# Reading a Minibinder Interface on a Phytanoyl-CoA Dioxygenase

## The target and its site

The target is a phytanoyl-CoA dioxygenase from Phycisphaerales, and the sequence shown may be one domain of it. Enzymes of this family typically use iron and 2-oxoglutarate to oxidize their substrates. In this document, the structures and every effect on binding are inferred by computation, not observed.

Target sequence: MNDLLLPSRSMFERDGFFLLRTGCSAQLLEQLQNSVANIDGPGQRQFDEAGAPIDRILSEPKIESYLDCFLGVGFFRVRTIVFDKTPDANWGVPPHRDTTICVQQKVDVAGFGPWSVKAGVPHVQPPSEVLDSMVTIRVHLDDATRDTGGLLVWPGSHKMEEQVWSHEDAVQCEAKAGDVLFMRPRLVHASGKMIISGRRRIVHIELANRELPGRLDWRR

The binder is a 93-residue minibinder, and this starting design is the first baseline.

Starting binder sequence: DDDGDLGVRIRQEIVAPDGSVSRRIAFRGVLPLENSTDTYENTLSDGRVLTAEVTPEPNVDAEPTIELVSSDSDVSDEEVSELVDDMLAQMRF

Computed backbone of the complex, before any changes:
Amino acid sequence: MNDLLLPSRSMFERDGFFLLRTGCSAQLLEQLQNSVANIDGPGQRQFDEAGAPIDRILSEPKIESYLDCFLGVGFFRVRTIVFDKTPDANWGVPPHRDTTICVQQKVDVAGFGPWSVKAGVPHVQPPSEVLDSMVTIRVHLDDATRDTGGLLVWPGSHKMEEQVWSHEDAVQCEAKAGDVLFMRPRLVHASGKMIISGRRRIVHIELANRELPGRLDWRR
Amino acid sequence: DDDGDLGVRIRQEIVAPDGSVSRRIAFRGVLPLENSTDTYENTLSDGRVLTAEVTPEPNVDAEPTIELVSSDSDVSDEEVSELVDDMLAQMRF
């Protein structure tokens, strides 16, 4: 592990999130912005299957170094989603945790459930230990502020069991295009409605470093 | 149930010609990500499986419509509410 990143690792473990400024090169950022230009609606699941340059994100030197630090070597992506908040698709999201994973097929394994199918792909809620061993990155393709419905996070909430969260304790995660937010899945987060004209595009990538039990397989 | 206005607002039962029962429920709070029909399952304590089918509305201001499909008319309001709560938790990403 790179010793220069130990303070950042401590912050990530404490807070459940870490904002990496200028994680994407200008060239990759432009390529990603072009890749999402034709999305119809508020987002798209399985975005890496649509030919997006997702592997380039994971190869960016800064991003890869922090993934190695926070998650460990040998990580692999397990879900990719694009979000595209616009005035026409403008809905607030109340405080929540990300609680599901994509798998190849439904297989009953103790501790896994409930099940769903979204955009043709099986999803399941795994035990919390699976979620706690994952990292999510959110690549900002646009500036994100409170007024554009940027993300609110509750620091340390990934380690807590509370279900009710005061907005006074939230932190506004303001970001510039090209910044990369690292999150634990169980970090409580929310977003407000966009109150000014604008756009907020995010490439959301979930990564794991361990296989699932039994006959369950990640859908990668 | 005032946990952020995500509760059930409209309930309608439709009995199909084959005797199966479906229930329509309106909810709010989470915008569907894609224009796709998604399904959600909940296994009840007695082992029965309830399935919800969610069809997004074409108008972004409209609430999504849930159609619950069950051959068992004895499914309680509490069991329906649990399925909706589980579904809403999963829809948030």

The site combines strands and loops on the target. One strand runs through Pro114, Trp115, Ser116, Val117 and Lys118. Beside it lie Arg45, Phe83 and a loop containing Trp91, Val93, Pro94 and His96. The surface is therefore mixed: greasy and aromatic patches sit next to positive charges.

In the starting model, the binder's strand residues Thr39 and Glu41 pair through their backbones with the target's Val117 and Trp115. Glu41 also forms a salt bridge with the target's Lys106. The binder's loop residues Leu33 and Glu34 sit near the target's Arg45, while its C-terminal helix brings Gln90 and Arg92 to the target's Thr100 and His96.

## Y40R

Binder Tyr40 lies in the pairing strand, against the target's Ser116 and Lys118. If the Y40R variant were made, would it lose grip on the target?

Yes, its predicted grip would loosen, and by a large margin. The baseline stays as it is. Tyr40 covers Ser116 and Lys118 with its ring, whereas the model cannot place Arg40 reliably. A likely reason is that the substitution removes the aromatic ring and brings a positive charge close to the target's own positive Lys118.

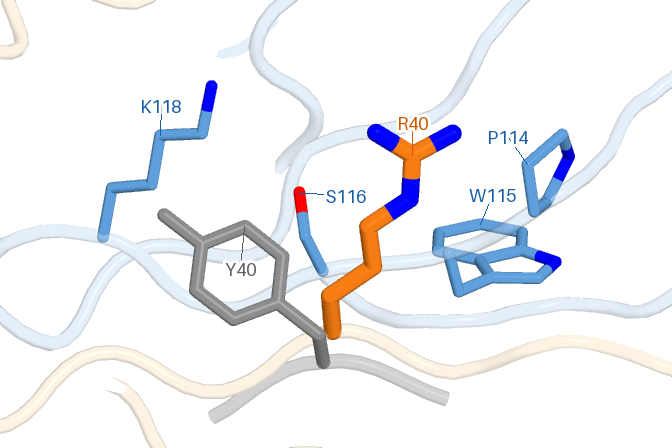
Close-up of Y40R, with the old side chain in gray, the new one in orange and the target's Pro114, Trp115, Ser116 and Lys118 in blue. Dashes in these pictures mark polar contacts in a single prediction; the text goes by what most predictions agree on, which may be fewer bonds.

## R92Y

Binder Arg92 is on the C-terminal helix and rests against the target's His96. I only have budget for variants that improve binding. Does R92Y qualify?

It qualifies; predicted binding goes up, and the variant becomes the baseline. Tyr92 now packs against the target's Val93, and its backbone hydrogen-bonds to the target's Arg45. Next door, the backbone of binder Phe93 gains a hydrogen bond to the target's Thr100. An aromatic ring probably suits nonpolar Val93 better than a charged arginine does.

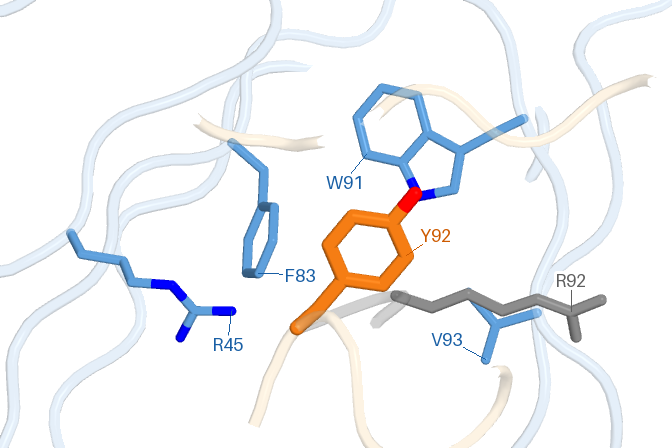
Close-up of R92Y with the target's Arg45, Phe83, Trp91 and Val93.

## Q12M

Binder Gln12 sits in the first strand, with no lasting contact to the target. Is binding better after Q12M, or not?

Better, yes, according to the prediction, and Met12 is carried forward. Met12 does not reach the target either, but the binder's modelled placement shifts. Binder Asn42 now meets the target's Pro114, and binder Tyr92 adds Pro94 and His96 to its contacts. In exchange, binder Leu31 leaves the target's Ala89, and Glu34 gives up its packing and hydrogen bond at Arg45. The contacts do not show why a substitution so far from the interface helps.

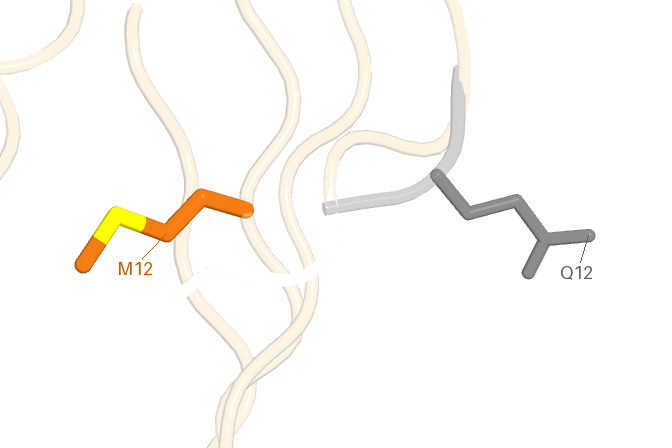
Close-up of Q12M, with no target residue close enough to be drawn.

## V30P

Binder Val30 is in the loop leading to the pairing strand, and it makes no steady contact. Is V30P harmful or helpful to the complex with the target?

Helpful, by prediction, so Pro30 joins the baseline. Pro30 makes no steady contact itself, but the placement shifts again. Binder Glu34 recovers its packing on the target's Arg45 and the hydrogen bond to that residue's backbone, and it also packs on Gln44. Binder Tyr92 loses its packing on Val93, Pro94 and His96. With gains and losses this mixed, the contacts leave the improvement unexplained; proline's stiffness may help to settle the loop.

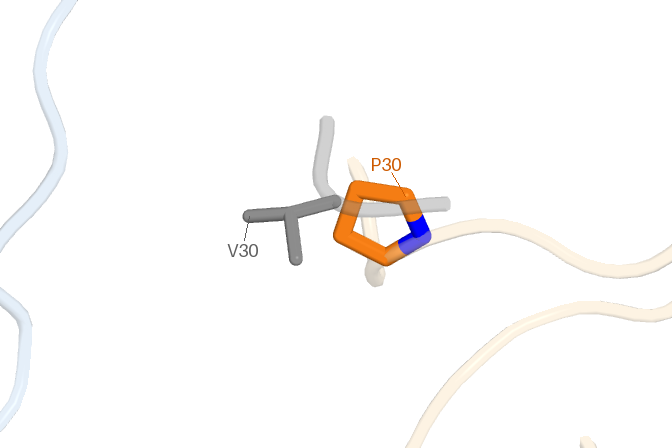
Close-up of V30P, with no target residue close enough to be drawn.

## S36M

Binder Ser36, in the same loop, only grazes the target's Ala119. If the S36M variant were made, would it lose grip on the target?

No, its predicted grip stays about the same, and the baseline keeps Ser36. Met36 does reach further, packing on the target's Arg45 and Ala119 and pairing with Ala119 through the backbone. Meanwhile, binder Leu33 moves off the target's Gly43, Arg45 and Phe83 and onto Trp91. The new contacts and the lost ones plausibly cancel out.

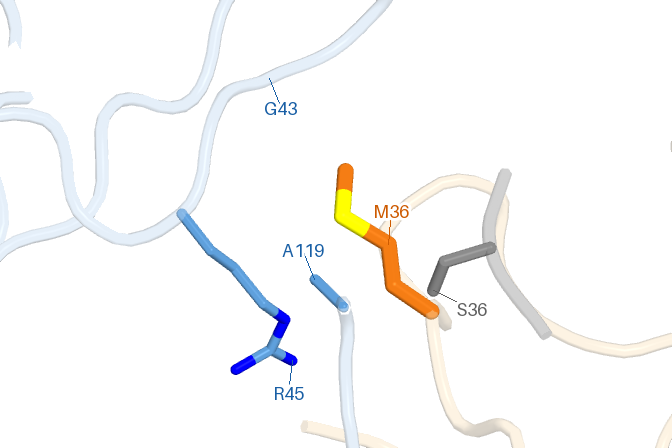
Close-up of S36M with the target's Gly43, Arg45 and Ala119.

## Y40A

In the current baseline, binder Tyr40 packs on the target's Pro114. I only have budget for variants that improve binding. Does Y40A qualify?

It doesn't; predicted binding goes down sharply, and Tyr40 stays. Ala40 touches only the target's Ser116, and binder Gln90 also loses its packing on Thr100. Alanine is probably too small to replace the surface that the tyrosine ring buries against Pro114.

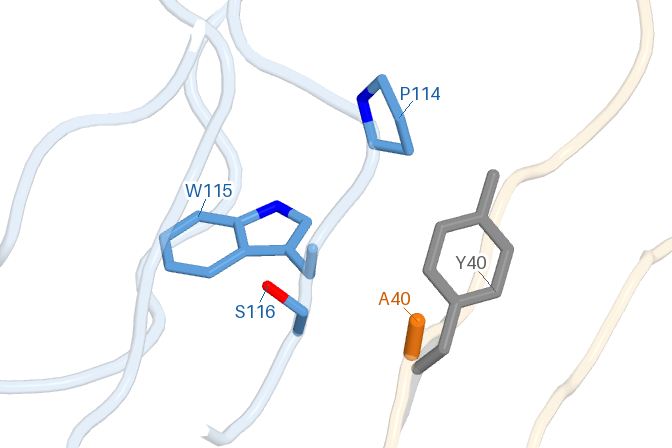
Close-up of Y40A with the target's Pro114, Trp115 and Ser116.

## T39A, Y40F and F93Y

This variant makes three substitutions together. Binder Thr39 pairs through its backbone with the target's Val117, Tyr40 packs on Pro114, and Phe93, just past the helix, packs on Val93, Pro94 and His96. Is binding better after T39A, Y40F and F93Y, or not?

Not. It's predicted to be far worse, and the baseline is unchanged. None of the three new residues can be placed reliably, so there are no new contacts to interpret. Because the substitutions arrive together, the loss cannot be assigned to any one of them, including the removal of Tyr40's hydroxyl.

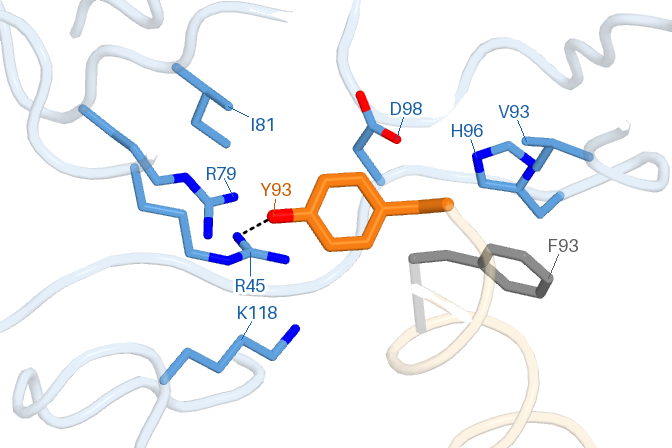
Close-up of F93Y with the target's Arg45, Arg79, Ile81, Val93, His96, Asp98 and Lys118.

## S36N, T39Y and F93L

The same strand and helix end change again, now along with loop residue 36. Is the combination of S36N, T39Y and F93L harmful or helpful to the complex with the target?

Helpful, by prediction, and all three substitutions enter the baseline. Asn36 packs on the target's Arg45 and Ala119 and pairs with Ala119 through the backbone. Tyr39 keeps the backbone pairing with Val117 and adds side-chain packing there. Leu93 trades Val93, Pro94 and His96 for Ile81, Phe83, Asp98 and His204, and its backbone hydrogen-bonds to Arg45 and Lys118. Leucine may fit this partly greasy pocket well, but the combination alone does not show which substitution matters.

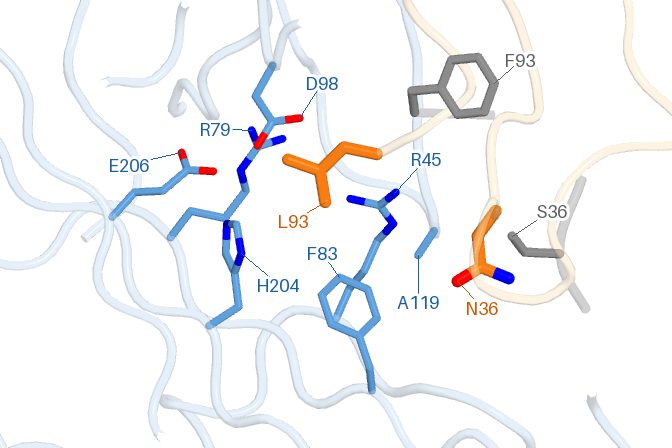
Close-up of F93L and S36N with the target's Arg45, Arg79, Phe83, Asp98, Ala119, His204 and Glu206.

## Y39T

This variant returns binder position 39 to threonine and leaves Asn36 and Leu93 in place. If the Y39T variant were made, would it lose grip on the target?

No, its predicted grip stays about the same; Tyr39 remains in the baseline. Thr39 gives up the side-chain packing on the target's Val117 but keeps the backbone pairing. Neighboring Asp38 gains packing on Val117 and a side-chain hydrogen bond to the backbone of Ala119. The shared backbone pairing probably matters more here than the choice of side chain.

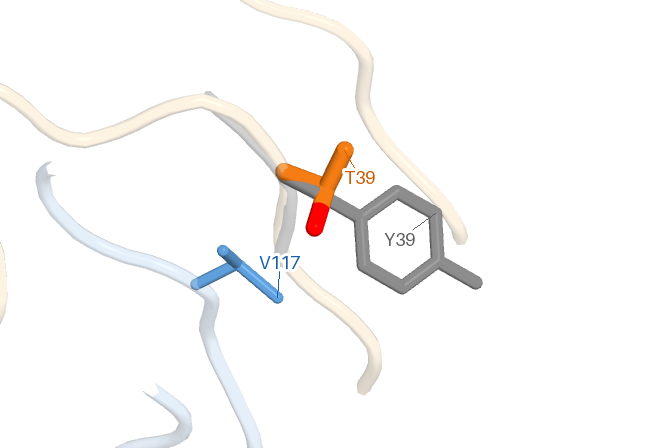
Close-up of Y39T with the target's Val117.

## L31F

Binder Leu31, in the loop, makes only a glancing contact with the target's Trp91. I only have budget for variants that improve binding. Does L31F qualify?

It doesn't; predicted binding is roughly flat, and Leu31 stays. Phe31 makes no steady contact with the target, though binder Gln90 gains a hydrogen bond to the backbone of Pro114. Position 31 probably has little influence because it hardly meets the target with either side chain.

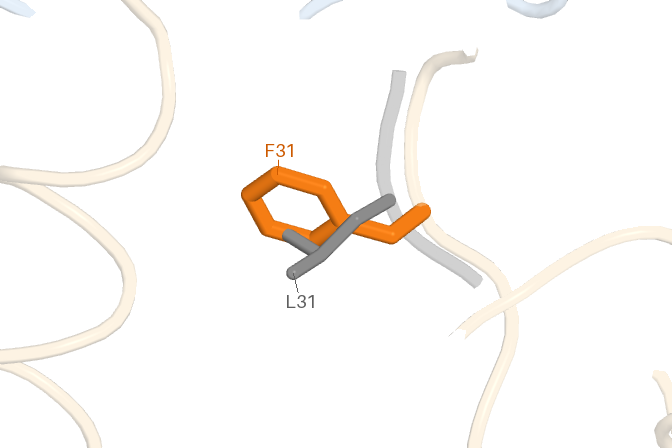
Close-up of L31F, with no target residue close enough to be drawn.

## Y92H

Binder Tyr92 now packs on the target's Val93, Pro94 and His96. Is binding better after Y92H, or not?

Not. It's predicted to be worse, so Tyr92 stays. His92 touches the same three residues, and binder Gln90 even gains a hydrogen bond to the backbone of Pro114. However, the backbone of binder Leu93 loses its hydrogen bond to Arg45. Histidine's smaller, more polar ring may also cover this patch less well.

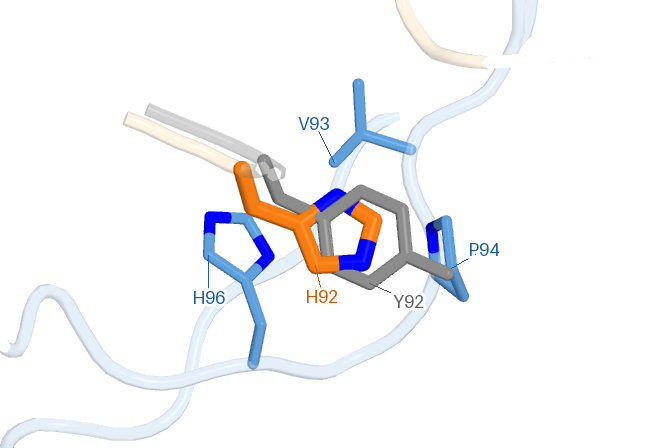
Close-up of Y92H with the target's Val93, Pro94 and His96.

## D5L

Binder Asp5 lies in a loop near the N-terminus, without steady contact. Is D5L harmful or helpful to the complex with the target?

Neither; it is predicted to be roughly neutral, and Asp5 stays. Leu5 just brushes the target's Trp91. So slight a touch plausibly adds too little to matter.

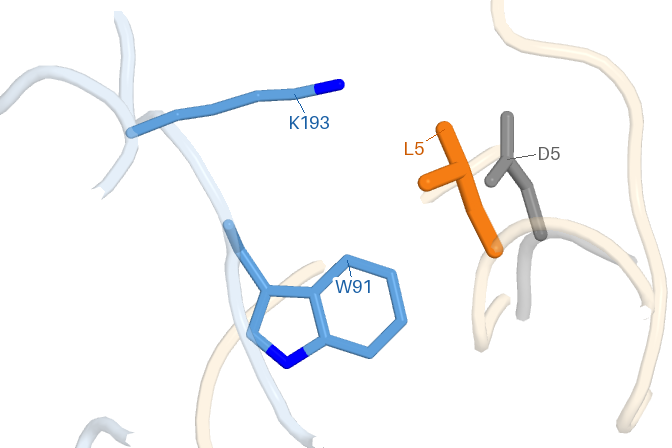
Close-up of D5L with the target's Trp91 and Lys193.

## Y40R, E41P and Y92Q

Three binder positions change at once: Tyr40 on Pro114, Glu41 with its salt bridge to Lys106 and backbone pairing to Trp115, and Tyr92 on the loop at Val93, Pro94 and His96. If the variant with Y40R, E41P and Y92Q were made, would it lose grip on the target?

Yes, its predicted grip would loosen greatly, and the baseline stands. The model gives no reliable position for any of the three new residues. Y40R is also very costly alone in the starting design, but this test cannot divide the loss among the three. Proline cannot offer a backbone N–H, and it removes Glu41's negative charge, so E41P may contribute.

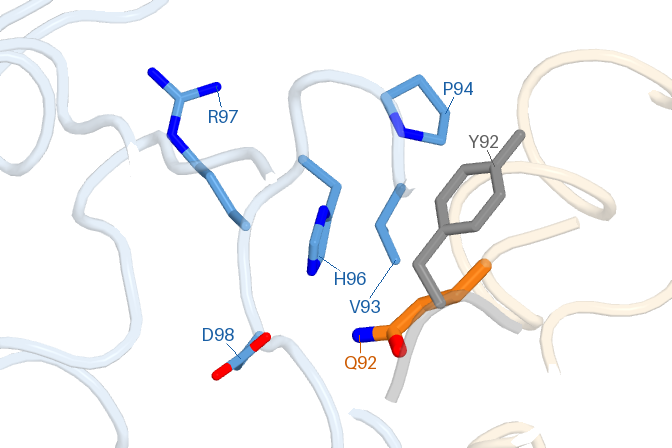
Close-up of Y92Q with the target's Val93, Pro94, His96, Arg97 and Asp98.

## P30D

Binder Pro30 now packs on the target's Trp91. I only have budget for variants that improve binding. Does P30D qualify?

It doesn't; predicted binding goes down, and Pro30 stays. Asp30 makes no steady contact, so the packing on Trp91 disappears. A charged side chain is probably a poor match for that aromatic surface.

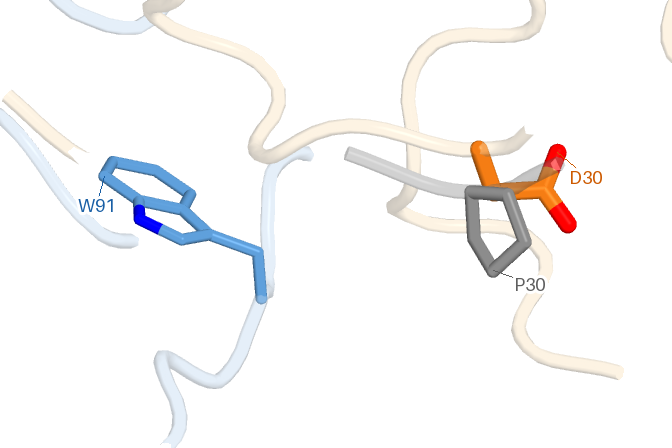
Close-up of P30D with the target's Trp91.

## Y39E, Y92K and L93F

Here the strand residue Tyr39 and the neighbors Tyr92 and Leu93 are replaced together. Is binding better after Y39E, Y92K and L93F, or not?

Not. It's predicted to be far worse, and none of the three is kept. Glu39 retains both the backbone pairing and the packing at Val117. Lys92 loses Val93, Pro94 and His96, while Phe93 only skims its surroundings and loses the backbone hydrogen bonds to Arg45 and Lys118. The visible damage is at 92 and 93, though the substitutions are not tested separately.

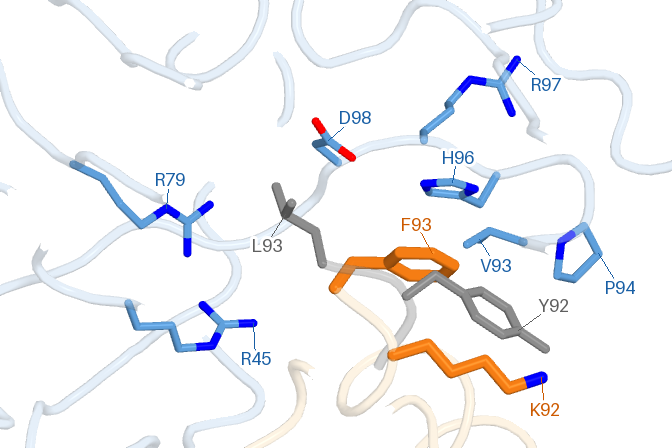
Close-up of L93F and Y92K with the target's Arg45, Arg79, Val93, Pro94, His96, Arg97 and Asp98.

## Q90A

Binder Gln90, on the helix, packs on the target's Thr100, and its side chain hydrogen-bonds to Gln125. Is Q90A harmful or helpful to the complex with the target?

Neither; it is predicted to be roughly neutral, and Gln90 stays. Ala90 loses both side-chain contacts but keeps the backbone hydrogen bond to Lys118. The polar side chain therefore seems to contribute little overall.

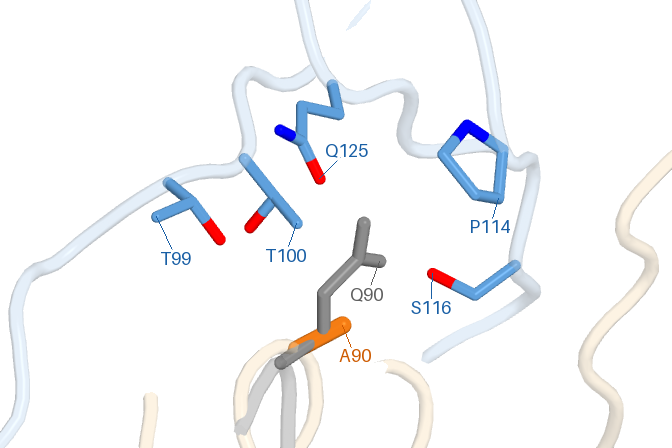
Close-up of Q90A with the target's Thr99, Thr100, Pro114, Ser116 and Gln125.

## N36E

Binder Asn36 packs on the target's Arg45 and Ala119 and pairs with Ala119 through the backbone. If the N36E variant were made, would it lose grip on the target?

No, its predicted grip stays about the same, and Asn36 is retained. Glu36 only skims Ala119 and Gly120, and the backbone pairing is gone. Binder Leu33 swaps Pro42, Ala89 and Trp91 for Gly43, Arg45 and Ile81. That rearrangement may make up for what is lost at 36.

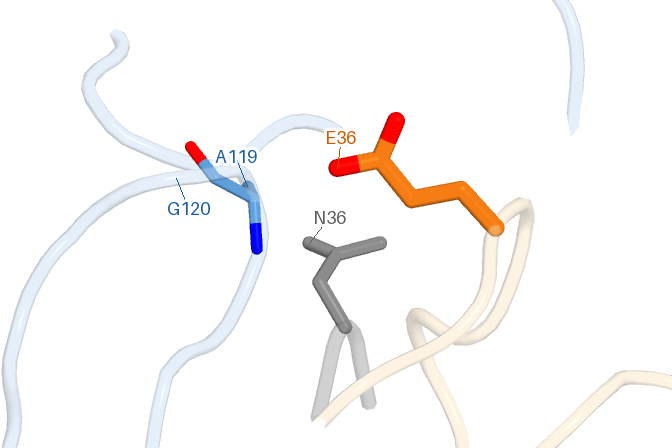
Close-up of N36E with the target's Ala119 and Gly120.

## Y40I

Binder Tyr40 still packs on the target's Pro114. I only have budget for variants that improve binding. Does Y40I qualify?

It doesn't; predicted binding goes down by a large margin, and the baseline keeps Tyr40. Ile40 lightly touches Pro114, Trp115 and Ser116. Binder Leu93 also loses its backbone hydrogen bonds to Arg45 and Lys118, gaining one to Thr100 instead. Isoleucine is greasy but not aromatic, so greasiness alone probably does not replace the ring.

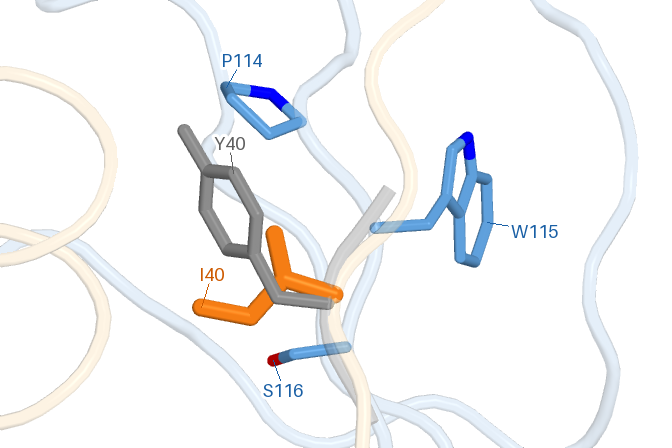
Close-up of Y40I with the target's Pro114, Trp115 and Ser116.

## The final design

The overall best is the baseline that carries R92Y, Q12M, V30P, S36N, T39Y and F93L. It is predicted to bind far better than the starting design.

Final binder sequence: DDDGDLGVRIRMEIVAPDGSVSRRIAFRGPLPLENNTDYYENTLSDGRVLTAEVTPEPNVDAEPTIELVSSDSDVSDEEVSELVDDMLAQMYL

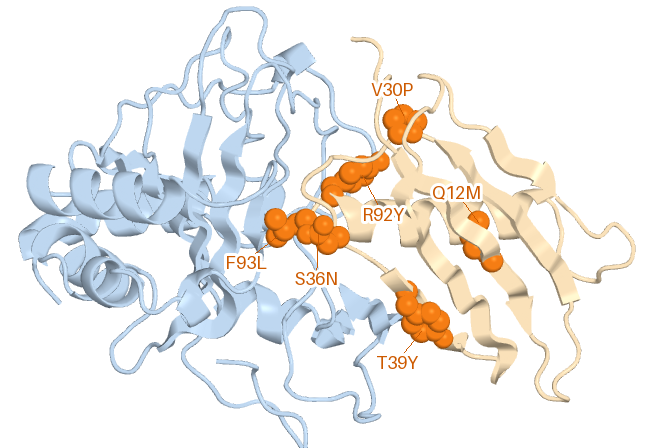
The whole final complex, with the target in pale blue, the binder in pale orange and the side chains that differ from the start as orange spheres.

## What this target wants from a binder

The predictions favor an aromatic anchor at binder position 40, facing the target's Pro114. Arginine, alanine and isoleucine each cost a great deal there on their own. Phenylalanine appears only in a combination, so the value of the hydroxyl remains open.

They also favor tyrosine at 92, against the target's Val93, Pro94 and His96. Arginine and histidine both do worse, and lysine and glutamine appear only in failing combinations. At 30, proline is preferred to valine and aspartate, so a charge facing Trp91 is best avoided.

Along the strand, it seems sensible to preserve the backbone pairing with Val117 and Trp115, and Glu41's salt bridge with Lys106. Position 39 accepts threonine or tyrosine equally, while Glu41 is never tested alone. Leucine at 93 fills a partly greasy pocket in the best design, but its own contribution is not isolated.

Positions 5, 31, 36 and 90 tolerate the single substitutions tried, so they offer room for other design goals. Met12 is a reminder that a residue away from the interface can matter in the predictions without the contacts revealing why.